# Nanobody edits at a strand surface of WD repeat domain 19

A leucine on one strand of the target, WD repeat domain 19, stands out at this site, ringed by aromatic side chains of the starting nanobody. Beside it, a hydrophobic patch runs toward an acidic loop. All structures and outcomes here are computed rather than measured, with each effect inferred by comparing predicted interfaces.

Target sequence: TKQKSWSGSCLQYKWQKTVGNYLAVAGPDNFVQIFDRHGQKVNELNLPGICLSLDWDEDGDILAVIAEKSSSIYLWDANVNKISQLDSGMR

Starting nanobody: QLQLVESGGGLVQAGGSLRLSCTASGSTSGMGWFRQGPGKEREFVAYIFSSSGSAYYADSVKGRFTISRDNAKNTLYLQMNSLKSEDTAVYYCAATYREGGGLASVWGKGTRVTVSS

The two are predicted to dock like this:
Amino acid sequence: TKQKSWSGSCLQYKWQKTVGNYLAVAGPDNFVQIFDRHGQKVNELNLPGICLSLDWDEDGDILAVIAEKSSSIYLWDANVNKISQLDSGMR
Amino acid sequence: QLQLVESGGGLVQAGGSLRLSCTASGSTSGMGWFRQGPGKEREFVAYIFSSSGSAYYADSVKGRFTISRDNAKNTLYLQMNSLKSEDTAVYYCAATYREGGGLASVWGKGTRVTVSS
């Protein structure tokens, strides 16, 4: 699997809490990229706007991302490597 | 299943303050508030990560609303100051949590806030 590097400035980055196996990186484009400890990209979140903030939950299992122009919270589940949303839709 | 119980809604005059509460029945990875005004779609208000306590706000409420959490009580708060008529809405608590092999979400039933001019 190929590593994808930032081509511009890094706006924010956060290491996974507790376990420390993943690094989440937000740049000036609308992506948050997730890298393992060997520098390999394991996933990326495509956002409707620039990442305003991101952080990991207490156990490091979940990365949450807040983006400009979004009514949702974007989530990456490190245990299964899947992206989901806590969306604003009616339930 | 995780349950959320909201309280604290009511009628308040513009410029006033109100504090909403939401108690979760168990551990969460993060919690937030959403709202739905009359004739409008539900919109994001604020979110807080359970671990770091970092908080994020919609532009329309920045500087007026403060989200916080009491980890010992599993209770989420929204302190709403300098209320405007545009803040009238049903406010919903939402949480994310681990269930089985996946990530689940749950919503409260909502608490009504009415801001009179």

Numbering is sequential along each chain and follows no antibody scheme. That leucine is target Leu86. Every edit is in the binder, and each candidate is built on and compared with the incumbent, the best design so far.

## CDR3 and the hydrophobic patch

Ser50Thr/Gly102Ser leaves predicted binding essentially unchanged. Neither serine nor threonine at position 50, in CDR2, holds a steady contact, and CDR3 gives up only a glancing touch between Gly102 and target Asp77. The start remains the incumbent.

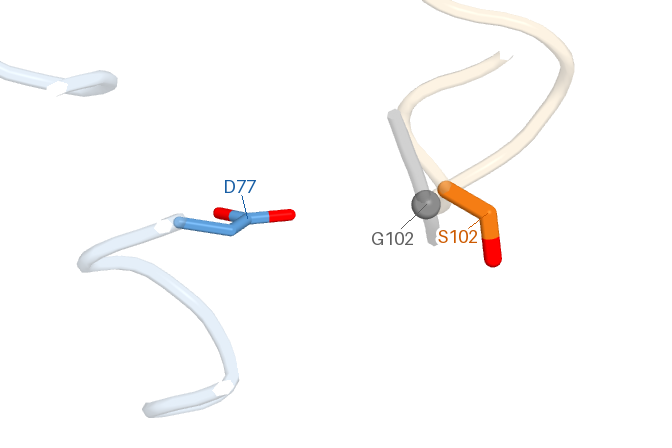
Gly102Ser near target Asp77, with the old residue gray, the new one orange and the target blue. The close-ups each come from a single predicted structure, whose polar contacts are dashed; some don't hold up in repeat predictions, and the text doesn't count them.

Tyr47Asp/Phe49Tyr/Arg98Leu is predicted to impair binding severely. In the incumbent, Tyr47 rests on target Ile73 and Leu86, Phe49 meets target Asp55 and Ala64, and Arg98 forms a salt bridge with target Asp77. The candidate cannot be placed reliably, but a charge on the hydrophobic patch and a missing salt bridge are plausible costs.

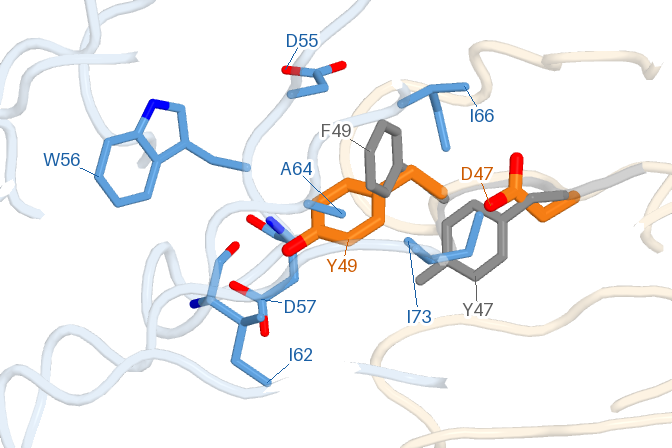
Phe49Tyr and Tyr47Asp, laid onto the incumbent's pose, near target Asp55, Ala64 and Ile73.

Thr96Asn is expected to make little difference and is not kept. This CDR3 side chain shifts from target Leu86 to Leu75, apparently an even trade, while binder Ser51 stops packing against target Glu58.

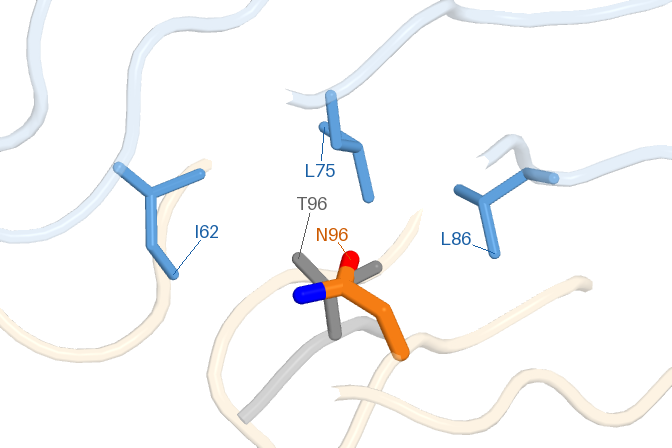
Thr96Asn among target Ile62, Leu75 and Leu86.

## CDR2 and its flanking strands

With Tyr47Glu/Ser52Lys/Tyr56Lys, predicted affinity decreases sharply. Ser52 only grazes the target, but Tyr47 covers target Ile73 and Leu86, and Tyr56 lies against target Ser53 and Ile66. No dependable pose emerges, and charged side chains probably make poor substitutes for rings on this largely nonpolar surface.

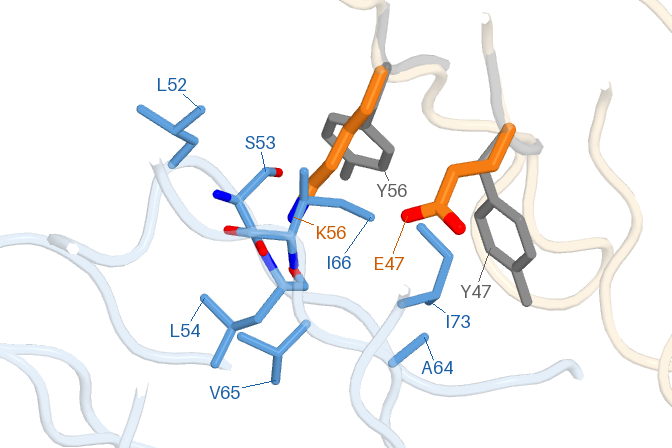
Tyr56Lys and Tyr47Glu, superimposed on the incumbent's pose, near target Ser53, Ile66 and Ile73.

Phe49Met/Ser51Arg is a predicted loss. It replaces both the ring over target Ala64 and the small serine that hydrogen-bonds to the backbone of target Glu58. The new contacts are uncertain, and neither edit can be singled out.

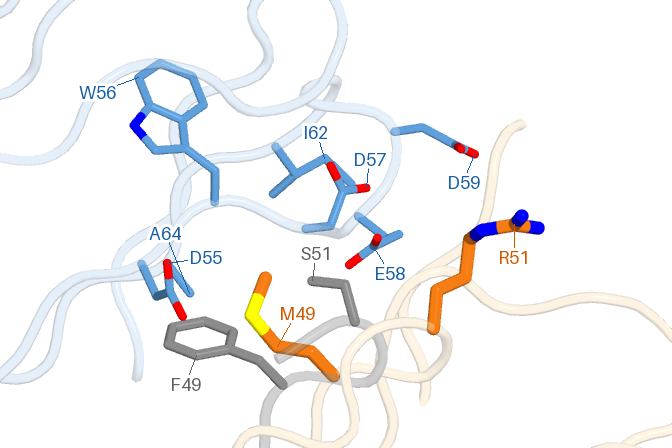
Phe49Met/Ser51Arg beside target Asp55, Glu58 and Ala64.

Phe49Tyr alone is predicted to bind worse. It adds just a hydroxyl to the ring that meets target Asp55 and Ala64. The resulting pose is too uncertain for its contacts to explain the loss.

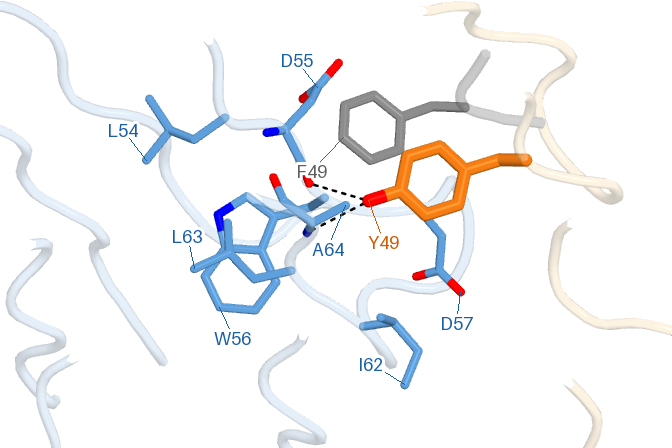
Phe49Tyr with target Asp55, Ile62 and Ala64.

Phe49His/Ser51Asp/Leu103Tyr is expected to hurt considerably. The incumbent's Leu103 sits against target Ile62 and Leu75, where tyrosine may be too bulky, and Asp51 would bring negative charge toward target Glu58. Without a trustworthy pose, both explanations are tentative.

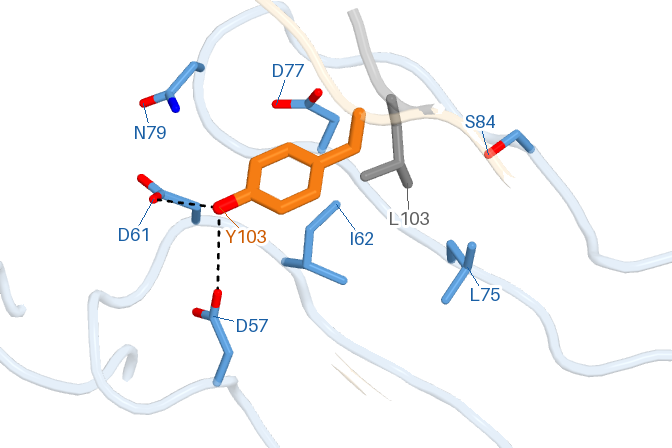
Leu103Tyr near target Ile62, Leu75 and Asp77.

Ser29Arg/Phe49Ala/Ala94Lys gives a large predicted loss, again with no reliable placement. Ser29, in CDR1, only brushes target Asp57 and Ile62. Alanine at 49 would remove most of the packing against target Ala64, and lysine at 94 would put a long, charged chain where a methyl group meets target Leu86.

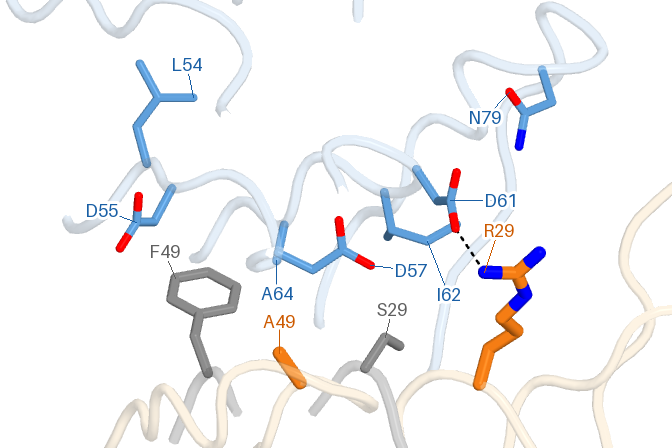
Phe49Ala and Ser29Arg near target Asp55, Asp57, Ile62 and Ala64.

## The target strand from Ser53 to Trp56

Phe49Tyr/Thr96Asn is predicted to improve binding greatly and becomes the incumbent. Tyr49 keeps the contacts with target Asp55 and Ala64 and adds hydrogen bonds to the target's Ser53 side chain and the backbone of Ser53 and Leu54. Asn96 reaches target Leu75 as well as Leu86. Separately, Thr96Asn is neutral and Phe49Tyr unfavorable, so the gain belongs to the pair. Perhaps Asn96 lets the binder settle where the hydroxyl finds partners.

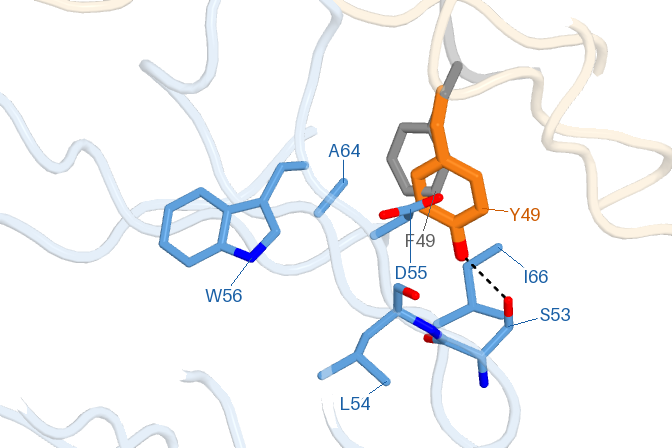
Phe49Tyr beside target Ser53, Leu54, Asp55 and Ala64.

With Tyr56Phe, predicted affinity increases, and the edit is carried forward. The tyrosine touches target Leu52, Ser53 and Ile66, whereas phenylalanine gives up Leu52 and adds Leu54, Asp55, Ala64 and Ile73. Losing the hydroxyl seems to let the ring sit further into the hydrophobic patch. Binder Tyr49 also moves, now hydrogen-bonding to the backbone of target Asp55, Ile62 and Ala64.

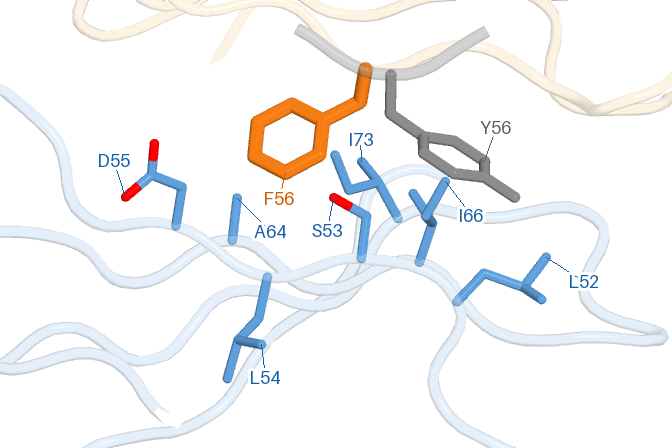
Tyr56Phe among target Ser53, Ala64, Ile66 and Ile73.

## Around target Leu75 and Leu86

Ser54Phe/Asn96Glu is predicted to bind much worse. Ser54 makes only marginal contact with target Lys17 and Asp55, while Asn96 lies against target Leu75 and Leu86. Burying a carboxylate by those leucines could be costly, although the pose is unresolved and the bulky Phe54 may contribute.

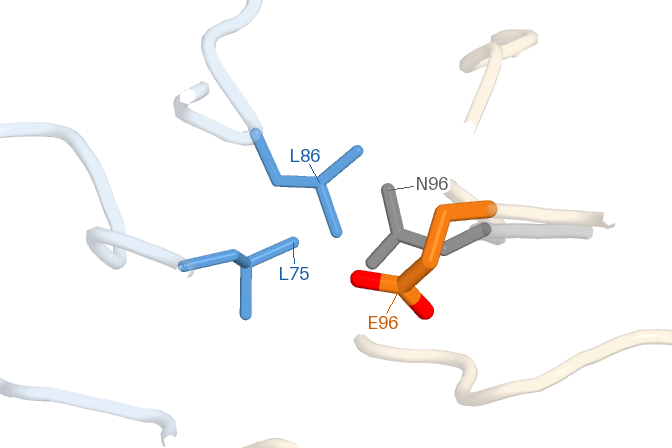
Asn96Glu beside target Leu75 and Leu86.

Tyr47Val/Arg98Leu/Gly102Tyr brings a steep predicted loss and no credible pose. Valine would cover less of target Ile73 and Leu86, leucine cannot form the salt bridge to target Asp77, and Tyr102 adds bulk near that aspartate. Any of these could be responsible.

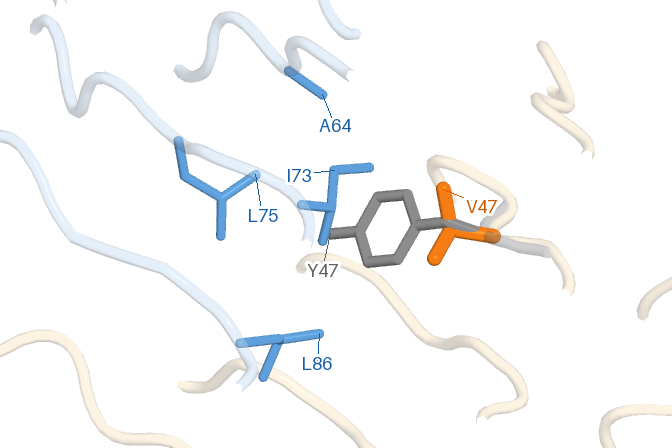
Tyr47Val, overlaid on the incumbent's pose, with target Ala64, Ile73, Leu75 and Leu86.

## Around target Ile62 and Ala64

Tyr49Phe/Phe56Thr/Leu103Ile is expected to hurt badly. Phe49 stays in place but lacks the hydrogen bonds to the target backbone. Thr56 gains a hydrogen bond to target Ser53 yet no longer reaches Leu54, Asp55, Ala64 or Ile73. Ile103 retains the leucine's contacts and adds target Leu75, so the other two edits are likelier causes.

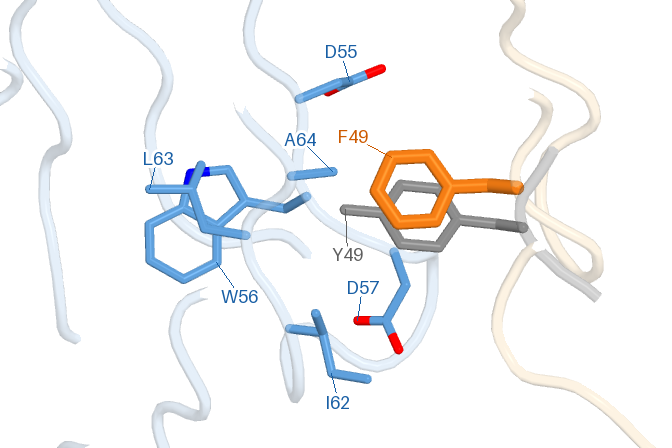
Tyr49Phe near target Asp55, Trp56, Asp57, Ile62 and Ala64.

Ser29Ile/Tyr49Leu/Ser50Thr is a predicted gain and becomes the incumbent. Ile29 packs against target Ile62, which serine only skims. Leu49 keeps contact with target Asp57 and Ala64 but loses the tyrosine's hydrogen bonds, and Thr50 has no steady partner. Binder Ser51 and Ser52 gain contacts with target Glu58 and Asp57, respectively. The new packing may outweigh the lost bonds, but no single edit can be credited.

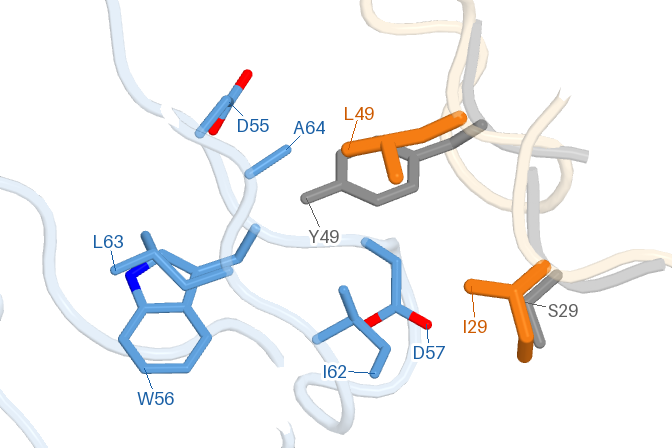
Tyr49Leu and Ser29Ile beside target Asp57, Ile62 and Ala64.

Gly102Ser has no appreciable effect on predicted affinity and is not kept. The faint contact with target Asp77 disappears again, and binder Arg42 comes near the like-charged target Arg91 without an evident net penalty.

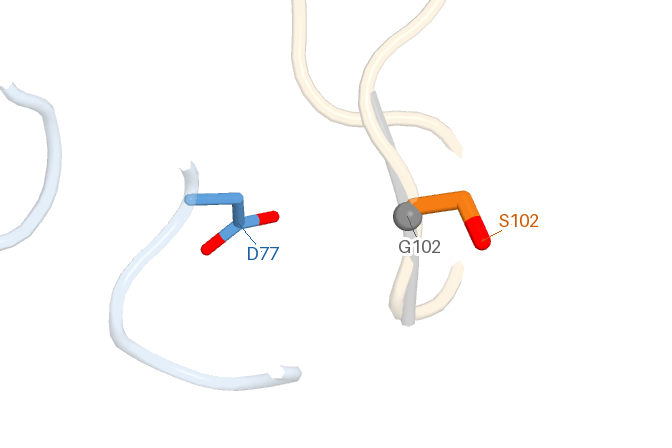
Gly102Ser next to target Asp77.

Leu49Phe/Phe56Tyr/Asn96Thr, which restores three starting residues, is predicted to impair binding strongly. Phe49 adds contact with target Ile62, and Thr96 with target Leu86. Tyr56, however, hydrogen-bonds to target Asp55 while losing Ser53, Leu54, Ala64 and Ile73, and binder Ser51 lets go of target Glu58. This fits the earlier preference for Phe56, though the edits are not separated here.

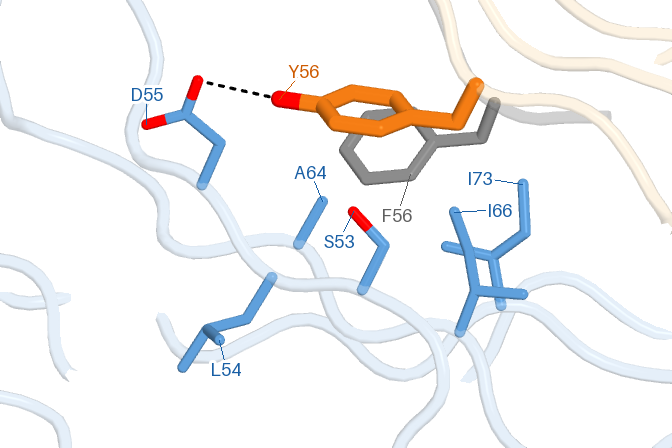
Phe56Tyr among target Ser53, Asp55, Ala64, Ile66 and Ile73.

## The whole interface

The best design overall carries Ser29Ile/Phe49Leu/Ser50Thr/Tyr56Phe/Thr96Asn. It is predicted to bind far better than the start, and its interface is modelled with confidence.

Final nanobody: QLQLVESGGGLVQAGGSLRLSCTASGSTIGMGWFRQGPGKEREFVAYILTSSGSAFYADSVKGRFTISRDNAKNTLYLQMNSLKSEDTAVYYCAANYREGGGLASVWGKGTRVTVSS

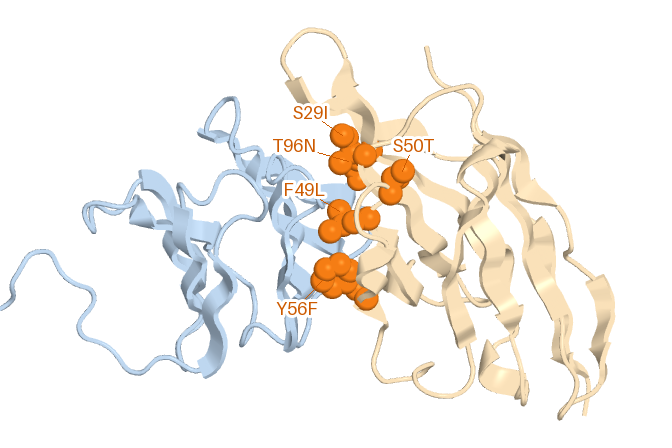
The final complex, with the target pale blue, the binder pale orange and side chains that differ from the start as orange spheres.

The predictions favor a binder that covers the target's hydrophobic strands and offers polar partners at their edges. Binder Phe34, Tyr47, Ala94 and Trp107 surround target Leu86, while the aliphatic Ile29 and Leu103 cover target Ile62. At binder position 56, phenylalanine is preferred to tyrosine, the one gain traced to a single edit. Positions 49 and 96 are best chosen together, since tyrosine or leucine at 49 features in gains only alongside the neutral Asn96. At the edges, the favored designs keep a small Ser51 by target Glu58 and a positive Arg98 by target Asp77.

The predictions disfavor charges at binder positions 47, 56, 94 and 96, small replacements at 47, 49 and 56, and removal of the Arg98 salt bridge. These warnings come from combined edits, so each is less certain on its own.